# A helical minibinder for an *Acinetobacter junii* phosphatase

A tyrosine on a helix, set among acidic and aliphatic side chains and near a short loop, distinguishes the site examined here. The target is a protein-tyrosine phosphatase family protein from *Acinetobacter junii*, and the binder is a 68-residue miniprotein that faces it with two helices. All structures and outcomes are computational predictions, assessed at the interface, and none is a measurement.

Target sequence: MGFVWLIRGLLAGCPCPGVVRETALDLKYLQDVGITDLVSLTEESFNPDLAAEFGITVSHFPIDDMSVPSLQDTYQFCLFIDQKISHRKSIALHCKAGLGRTGTMLAVYFLWKARLQKTALEAIEYIRSLNYLMIQSEQQIDFLYDFSIFLEKHIDSNVLVSKA

Starting binder sequence: MSSSSSSSSSSKIILIKIINKLLQILRERYAKFRKENKGDPEKVKKYRSIFDEKEIILRKIREKVLEL

Predicted complex (target, then binder):
């Protein structure tokens, strides 16, 4: 099946609809589990008209296969997911198999929500505990370490001290 | 902080700043090492393991200081 919740009811990862079963059956499954938004990580977006037949809105965040987005685009991705969740949307990220790019971007959001409480290693281990095949290339691993460092620079350590 | 905090609170702030600086230095050294050794994945992998152990220790110390 390939569907996993990172945050139950709010954020999940899955294969491209149509890879596991017929596209309509996969979209029906996403609808039935409460997904309202599909974020397409593939070079070409999933068909938004077809997803709309199942009440699913498609957004496109293209990442080349086995590659990584820029840190700036990743920051915008996290803000986008935050915004959707704040409006009570339920989001599934997909790539082709739901492993490399999907697993990487789930780990990205895990680090984002952890606000310096988790390391890149801990994020990778958690995502792989959901599906051990997730996060497939050394480039994707290196990117997660880079994103963790990027977050340190954008979340002022003095803010953590002042709130204590 | 000096106007409204105890010396214990001031010591906590100083310790957190030191730990955060050490984490910053550790992460910058890892990024530099990875870039300089891109052609030797096994060397980078060994260094990453050492980096991961040190990062976790510093983060745990920070958590303990924040709880004080």
């Amino acid at each position: 099946m390939g569907f996993v919740w990172l945050i139950r009811g709010l954020l999940a990862g899955c294969p491209c609809p149509g890879v596991v079963r017929e596209t309509a059956l996969d979209l029906k499954y996403l609808q039935d589990v409460g997904i309202t938004d599909l974020v397409s990580l593939t070079e070409e977006s999933f068909n938004p008209d077809l997803a709309a037949e199942f009440g699913i809105t498609v957004s496109h965040f293209p990442i080349d296969d086995m590659s990584v987005p820029s840190l700036q685009d990743t920051y915008q991705f996290c803000l986008f997911i935050d915004q959707k969740i704040s409006h009570r949307k339920s989001i599934a990220l997909h790539c082709k198999a739901g492993l490399g790019r999907t697993g990487t971007m789930l780990a990205v959001y895990f680090l984002w929500k952890a606000r310096l409480q988790k390391t890149a290693l801990e994020a990778i281990e958690y995502i792989r505990s959901l599906n051990y095949l997730m996060i497939q290339s050394e480039q994707q691993i290196d990117f997660l370490y880079d994103f963790s460092i990027f977050l340190e620079k954008h979340i002022d350590s003095n803010v953590l001290v002042s709130k204590a | 902080m000096s106007s409204s905090s105890s010396s214990s609170s001031s010591s906590k702030i100083i310790l957190i700043k030191i730990i955060n600086k050490l984490l910053q230095i550790l992460r910058e050294r890892y990024a530099k090492f990875r870039k300089e050794n891109k052609g030797d994945p096994e060397k980078v992998k060994k260094y990453r393991s050492i980096f991961d152990e040190k990062e976790i220790i510093l983060r745990k110390i920070r958590e303990k200081v924040l709880e004080l």

In the starting model, the target's Tyr145 is surrounded by Tyr30 from the binder's first helix and by Arg48, Phe51 and Asp52 from its second. Binder arginines pair with nearby carboxylates, and the later turns of the second helix follow the target loop from Leu116 to Thr119. Every residue numbered above 68 belongs to the target, and the others discussed belong to the binder. In each trial, a script makes substitutions in the best binder so far, called the working design, and the variant is compared with it.

## Trial 1. R48F/D52Q

Computed for R48F/D52Q: much weaker binding to the target. In the working design, Arg48 forms salt bridges with the target's Glu138 and Asp142 and lies against Tyr145, while Asp52 touches Leu121 and Tyr145 and hydrogen-bonds to the latter. The variant cannot be placed with confidence, so its contacts are unknown. Removing both charges plausibly disrupts the polar arrangement around the tyrosine, although neither substitution can be blamed individually. The pair is discarded.

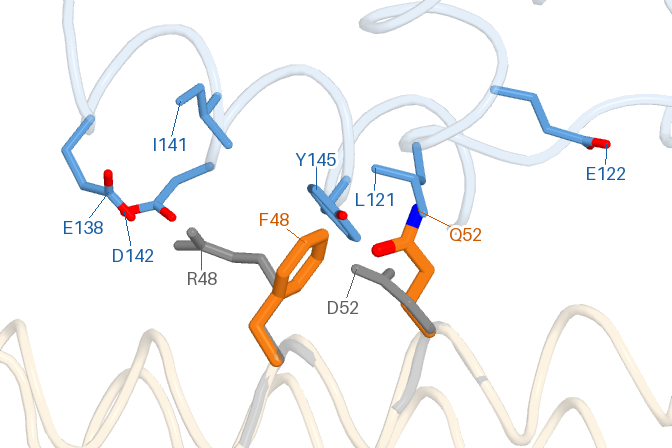
R48F/D52Q, laid onto the earlier design's pose near Glu138, Asp142 and Tyr145, with old side chains in gray, new ones in orange and target residues in blue. Throughout, dashed lines are the polar contacts of just the one model drawn; the text counts only contacts that most of the models share.

## Trial 2. R62M/L66M

The R62M/L66M variant probably binds less strongly, according to the prediction. Arg62 donates a hydrogen bond to the backbone of the target's Leu116, and Leu66 grazes Leu160 and Ala164. A methionine side chain cannot supply that bond, which may contribute, but the variant has no reliable placement against which to check this. Neither substitution is kept.

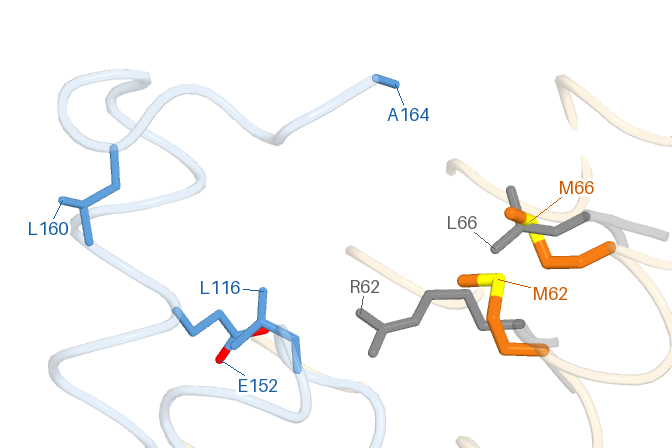
R62M/L66M with the target's Leu116, Glu152, Leu160 and Ala164.

## Trial 3. R59V

Our model suggests that R59V greatly enhances recognition of the target. Arg59 rests on Gln117, hydrogen-bonds to its backbone and forms a salt bridge with Glu122. Valine gives up the polar interactions but touches both Gln117 and Thr119, and the binder's Ile56 now reaches Thr119 and Glu122.

A compact nonpolar side chain seems to let the helix sit more snugly against the loop. Exposed salt bridges can be worth little once the costs of shedding water and immobilizing a long side chain are paid. R59V enters the working design.

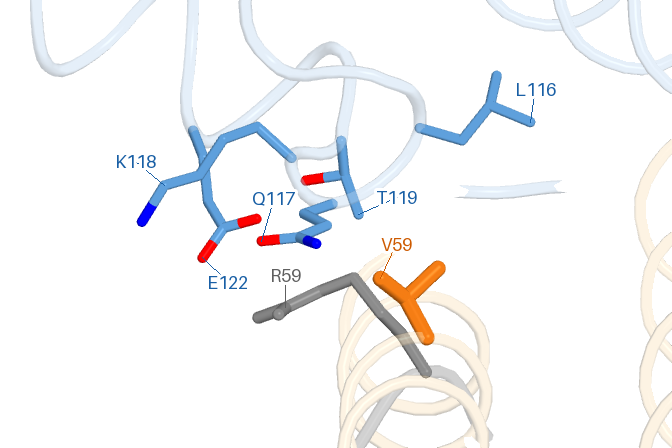
R59V beside the target's Gln117, Thr119 and Glu122.

## Trial 4. E42K

Predicted binding to the target after E42K: essentially unchanged. Neither glutamate nor lysine at this second-helix position makes a lasting contact with the target, which probably explains why a full charge reversal goes unnoticed. Glu42 stays.

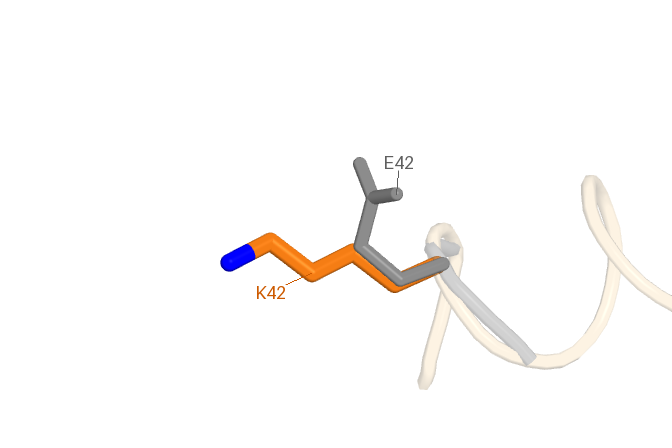
E42K, with no target residue near enough to be drawn.

## Trial 5. E55D/I61L

Consider E55D/I61L, which tends to improve predicted binding. Aspartate keeps the contact that Glu55 makes with the target's Thr119, using a shorter side chain, and position 61 stays clear of the target before and after. The binder's Lys60 gains a salt bridge with Glu122 but also approaches the like-charged Lys118. These mixed changes do not clearly explain the gain or assign it to either substitution. Both are carried forward.

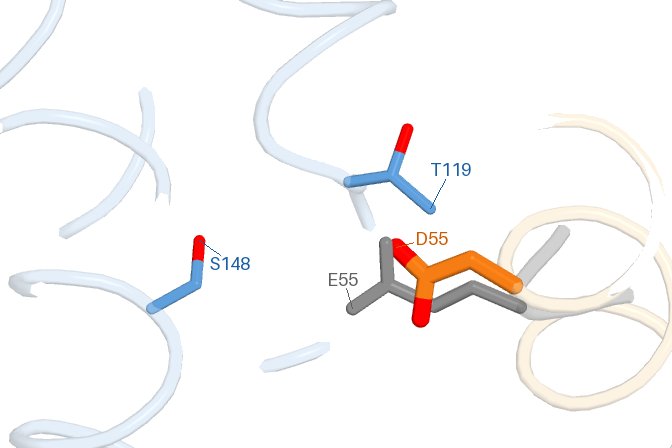
E55D with the target's Thr119 and Ser148.

## Trial 6. N20L/R48N

Computed for N20L/R48N: far weaker binding. Asn20, in the first helix, only brushes the target's Glu152 and Ser157, whereas Arg48 pairs with Glu138 and lies against Tyr145. The variant yields no trustworthy arrangement of the complex. Asparagine lacks arginine's reach and charge, so position 48 is the likelier cause, though a contribution from N20L cannot be excluded. The working design stands.

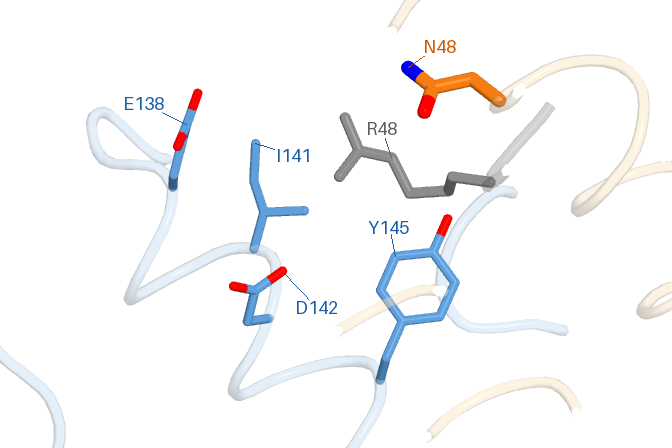
R48N near the target's Glu138, Ile141, Asp142 and Tyr145.

## Trial 7. R34N

The R34N variant is predicted to bind much less strongly. Arg34 extends from the first helix to touch the target's Asp142 and form salt bridges with it and Asp146. Asparagine manages only a hydrogen bond to Asp142, and a new contact between the binder's Asn20 and Ser157 does not compensate. These neighbouring carboxylates appear to need a long, positive partner that can span them. Arg34 is retained.

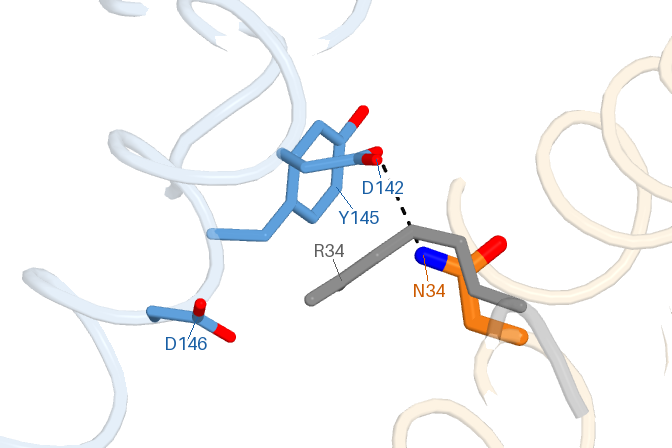
R34N opposite the target's Asp142, Tyr145 and Asp146.

## Trial 8. K35E/E63N

Our model suggests that K35E/E63N has little effect on recognition of the target. Position 35 engages the target in neither form. Asn63 preserves the contact of Glu63 with Gln117 and adds a hydrogen bond to that residue's backbone, while the binder's Lys60 loses both its pairing with Glu122 and its proximity to Lys118. These changes may cancel, or each may be minor. The pair is not adopted.

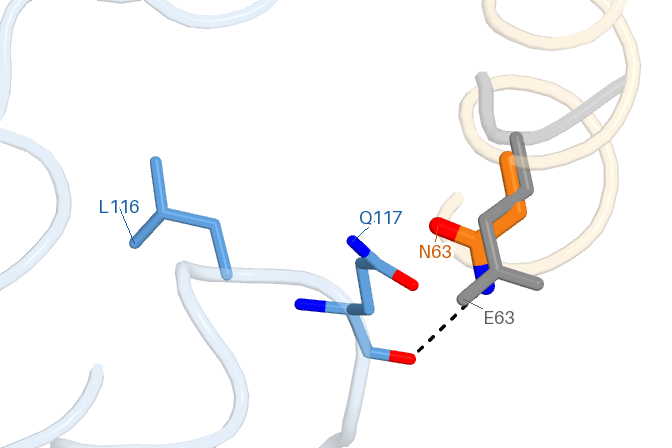
E63N beside the target's Leu116 and Gln117.

## Trial 9. R62K

Modelled binding to the target after R62K: sharply reduced. In the present working design, Arg62 hydrogen-bonds to the backbone of the target's Leu116, pairs with Glu152 and touches Leu160. Lysine merely skims Leu116 and Gln117. Other contacts disappear too: Ile16 with Val161, Glu63 with Gln117, and Leu66 with Leu160.

Since the charge is conserved, the loss points to arginine's broad guanidinium group, which can donate hydrogen bonds in several directions and so link a loop to a helix. Arg62 remains.

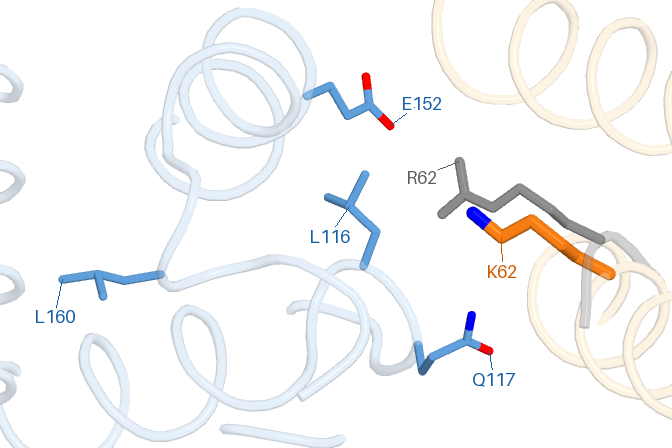
R62K among the target's Leu116, Gln117, Glu152 and Leu160.

## Trial 10. I16T

Consider I16T, which tends to leave predicted binding alone. Ile16, in the first helix, touches Val161 near the target's C-terminus. The smaller, more polar threonine loses that contact, and the binder's Leu66 also parts from Val161. This hydrophobic patch therefore seems to contribute little. The working design keeps Ile16.

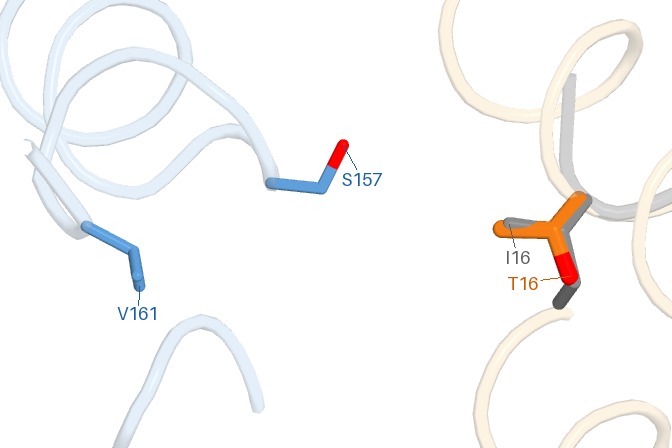
I16T with the target's Ser157 and Val161.

## Trial 11. E28Q/D52G

Computed for E28Q/D52G: substantially weaker binding. Gln28 loses the salt bridge that Glu28 makes with the target's Lys153. Gly52 retains only a faint contact with Leu121, giving up aspartate's packing and hydrogen bond with Tyr145, and glycine may also loosen the helix. Arg48 newly touches Ile141, while Leu66 leaves Val161. Because both substitutions remove interactions, their shares of the loss cannot be separated. Both are dropped.

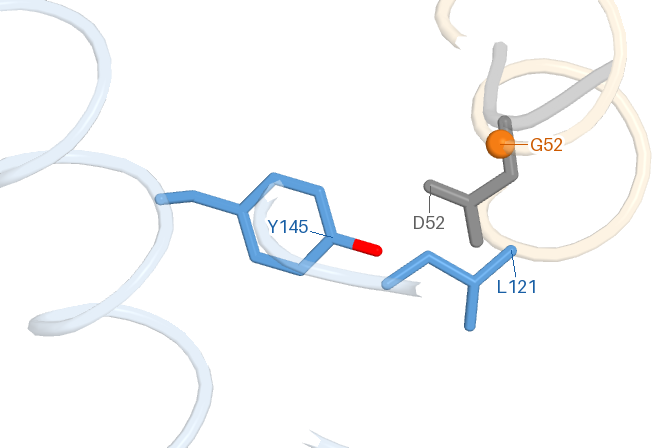
D52G beside the target's Leu121 and Tyr145.

## Trial 12. E63H

The E63H variant probably binds about as strongly in the model. Histidine lies against the target's Gln117 as glutamate does. Together with the earlier asparagine variant, this suggests that the contact needs neither a negative charge nor a particular shape. Glu63 is left in place.

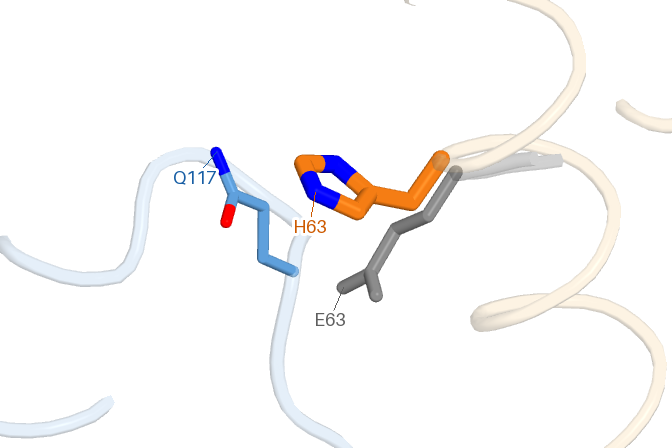
E63H next to the target's Gln117.

## Trial 13. E28D/R62K

Our model suggests that E28D/R62K severely hinders recognition of the target. The shorter Asp28 hardly reaches Lys153, the salt-bridge partner of Glu28. Lys62 pairs with Glu152 this time, but lacks arginine's backbone hydrogen bond to Leu116 and its contact with Leu160. Ile16 and Leu66 also lose contacts with the target's C-terminal stretch. R62K alone already produces a large predicted loss, so the cost of E28D is uncertain. Neither is kept.

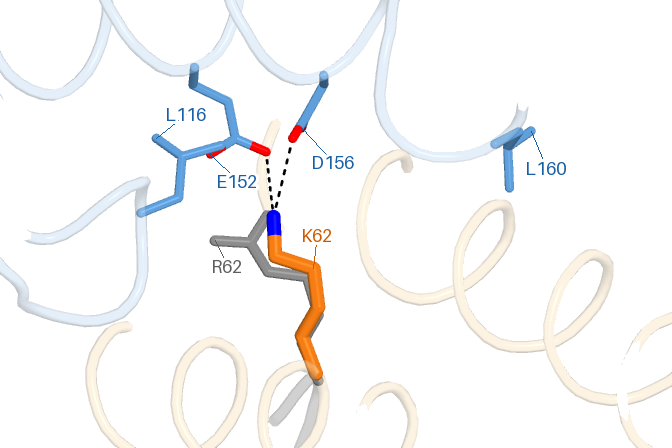
R62K with the target's Leu116, Glu152, Asp156 and Leu160.

## Trial 14. Y30I

Predicted binding to the target after Y30I: greatly reduced. Tyr30 rests against the target's Tyr145, whereas isoleucine makes no persistent contact, and added packing between Arg27 and Glu152 does not make up the difference. Hydrophobicity alone seems insufficient here, with the reach and flat surface of an aromatic ring probably needed to meet the target's tyrosine. Tyr30 is retained.

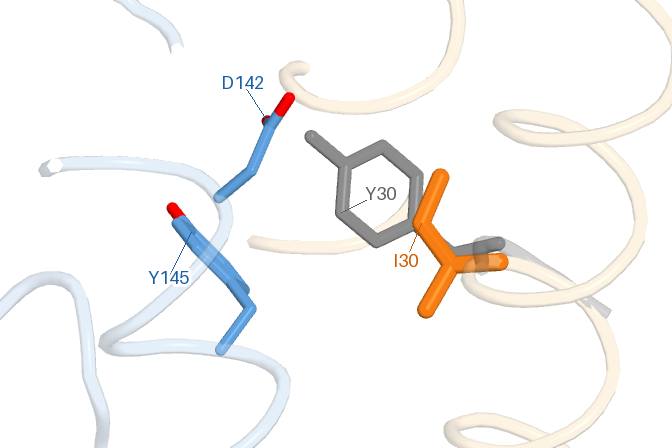
Y30I facing the target's Asp142 and Tyr145.

## Trial 15. N20K/R34N

Consider N20K/R34N, which markedly worsens predicted binding. Lys20 loses the marginal contacts of Asn20 with the target's Glu152 and Ser157. Asn34 again offers only a hydrogen bond to Asp142 in place of arginine's salt bridges with Asp142 and Asp146. The binder also settles in a different position, with Lys60 away from Lys118 and Glu122. R34N could account for the loss by itself, and the added lysine does not rescue it. The variant is set aside.

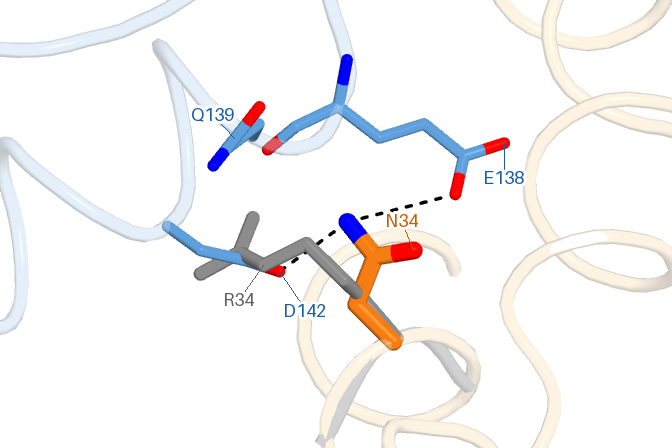
R34N near the target's Glu138, Gln139 and Asp142, with the old binder laid onto the new pose.

## Trial 16. L66I

Computed for L66I: practically unaltered binding. Leu66, near the binder's C-terminus, touches the target's Leu160, Val161 and Ala164, while isoleucine reaches only Leu160. As with I16T, giving up contact with this end of the target appears to cost little. Leu66 stays.

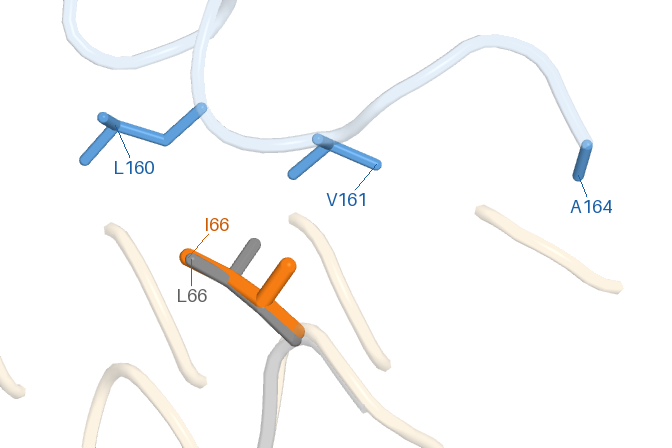
L66I with the target's Leu160, Val161 and Ala164.

## Trial 17. R48K/D52K

The R48K/D52K variant is expected to bind far less strongly. It replaces the arginine that engages the target's Glu138 and Tyr145, together with the aspartate that touches Leu121 and hydrogen-bonds to Tyr145. No dependable binding geometry emerges. Lysine at 48 keeps the charge without the flat guanidinium group, while lysine at 52 reverses the charge and cannot accept a hydrogen bond. Lysines one helical turn apart may also repel each other. These explanations remain unresolved, and the pair is rejected.

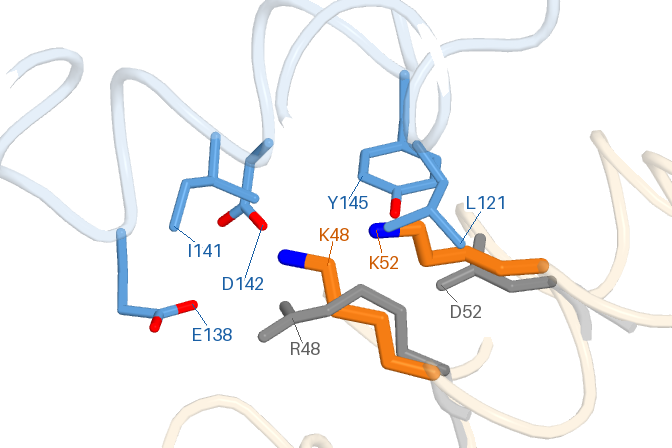
R48K/D52K, laid onto the earlier design's pose near the target's Leu121, Glu138 and Tyr145.

## Trial 18. R27A

Our model suggests that R27A strongly hinders recognition of the target. Arg27 lies against Ile149 and forms a salt bridge with Glu152, and alanine keeps only the Ile149 contact. The binder moves, so that Leu23 meets Thr119, Gln24 meets Glu152, and Glu28 comes unfavorably close to that same carboxylate. Phe51 and Asp52 lose their packing against Tyr145, and Ile16 leaves Val161. Arg27 thus appears to hold the wider interface in register, and it is retained.

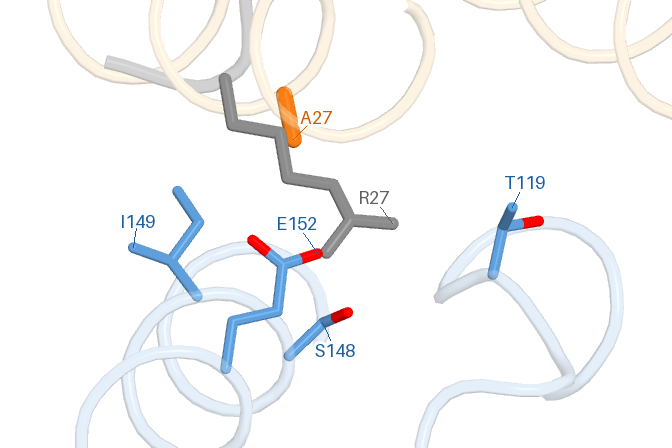
R27A with the target's Thr119, Ser148, Ile149 and Glu152.

## Trial 19. I14L/Q24I

Predicted binding to the target after I14L/Q24I: improved. Position 14 stays off the interface with either side chain. Gln24 has no lasting contact, but Ile24 lies against the target's Glu152 and Lys153, presumably along their nonpolar stems. Arg27 gains a hydrogen bond to the backbone of Ser148 and Glu28 gains contact with Ile149, while Leu66 leaves Val161. The new packing makes Q24I the likelier source of the gain, although it is not tested alone. Both substitutions are adopted.

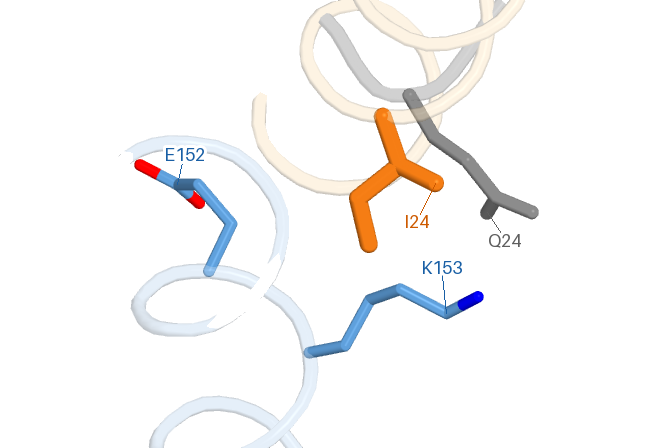
Q24I beside the target's Glu152 and Lys153.

## The final design

The best design overall carries I14L/Q24I/E55D/R59V/I61L. It is predicted to bind far better than the starting design, and its interface is modelled with confidence.

Final binder sequence: MSSSSSSSSSSKILLIKIINKLLIILRERYAKFRKENKGDPEKVKKYRSIFDEKDIILVKLREKVLEL

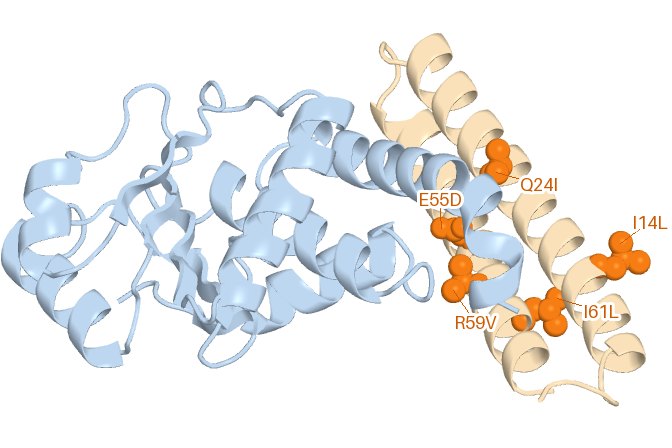
The whole final complex, with the target in pale blue, the binder in pale orange and side chains that differ from the start as orange spheres.

## What the target wants from a binder

The predictions favor an aromatic side chain at binder position 30, against the target's Tyr145, and arginines at 27, 34 and 62. Arg27 engages Ile149 and Glu152, Arg34 spans Asp142 and Asp146, and Arg62 links the Leu116 backbone to Glu152. A lone substitution at each of these positions causes a large predicted loss.

Arg48 and Asp52, beside Tyr145, also appear worth keeping, as does Glu28 opposite Lys153, although all are altered only in combination with other substitutions. Phe51 touches Tyr145 but is untested.

Compact nonpolar side chains are favored at position 59, where valine meets Gln117 and Thr119, and probably at 24, where isoleucine meets Glu152 and Lys153. Positions 16, 35, 42, 63 and 66 tolerate the substitutions in the neutral trials, with no predicted gain.

The predictions argue against shortening or neutralizing the anchoring arginines, replacing Tyr30 with a branched aliphatic residue, and treating lysine as equivalent to arginine at 62. They also argue against keeping a salt bridge for its own sake, since at position 59 close packing serves better.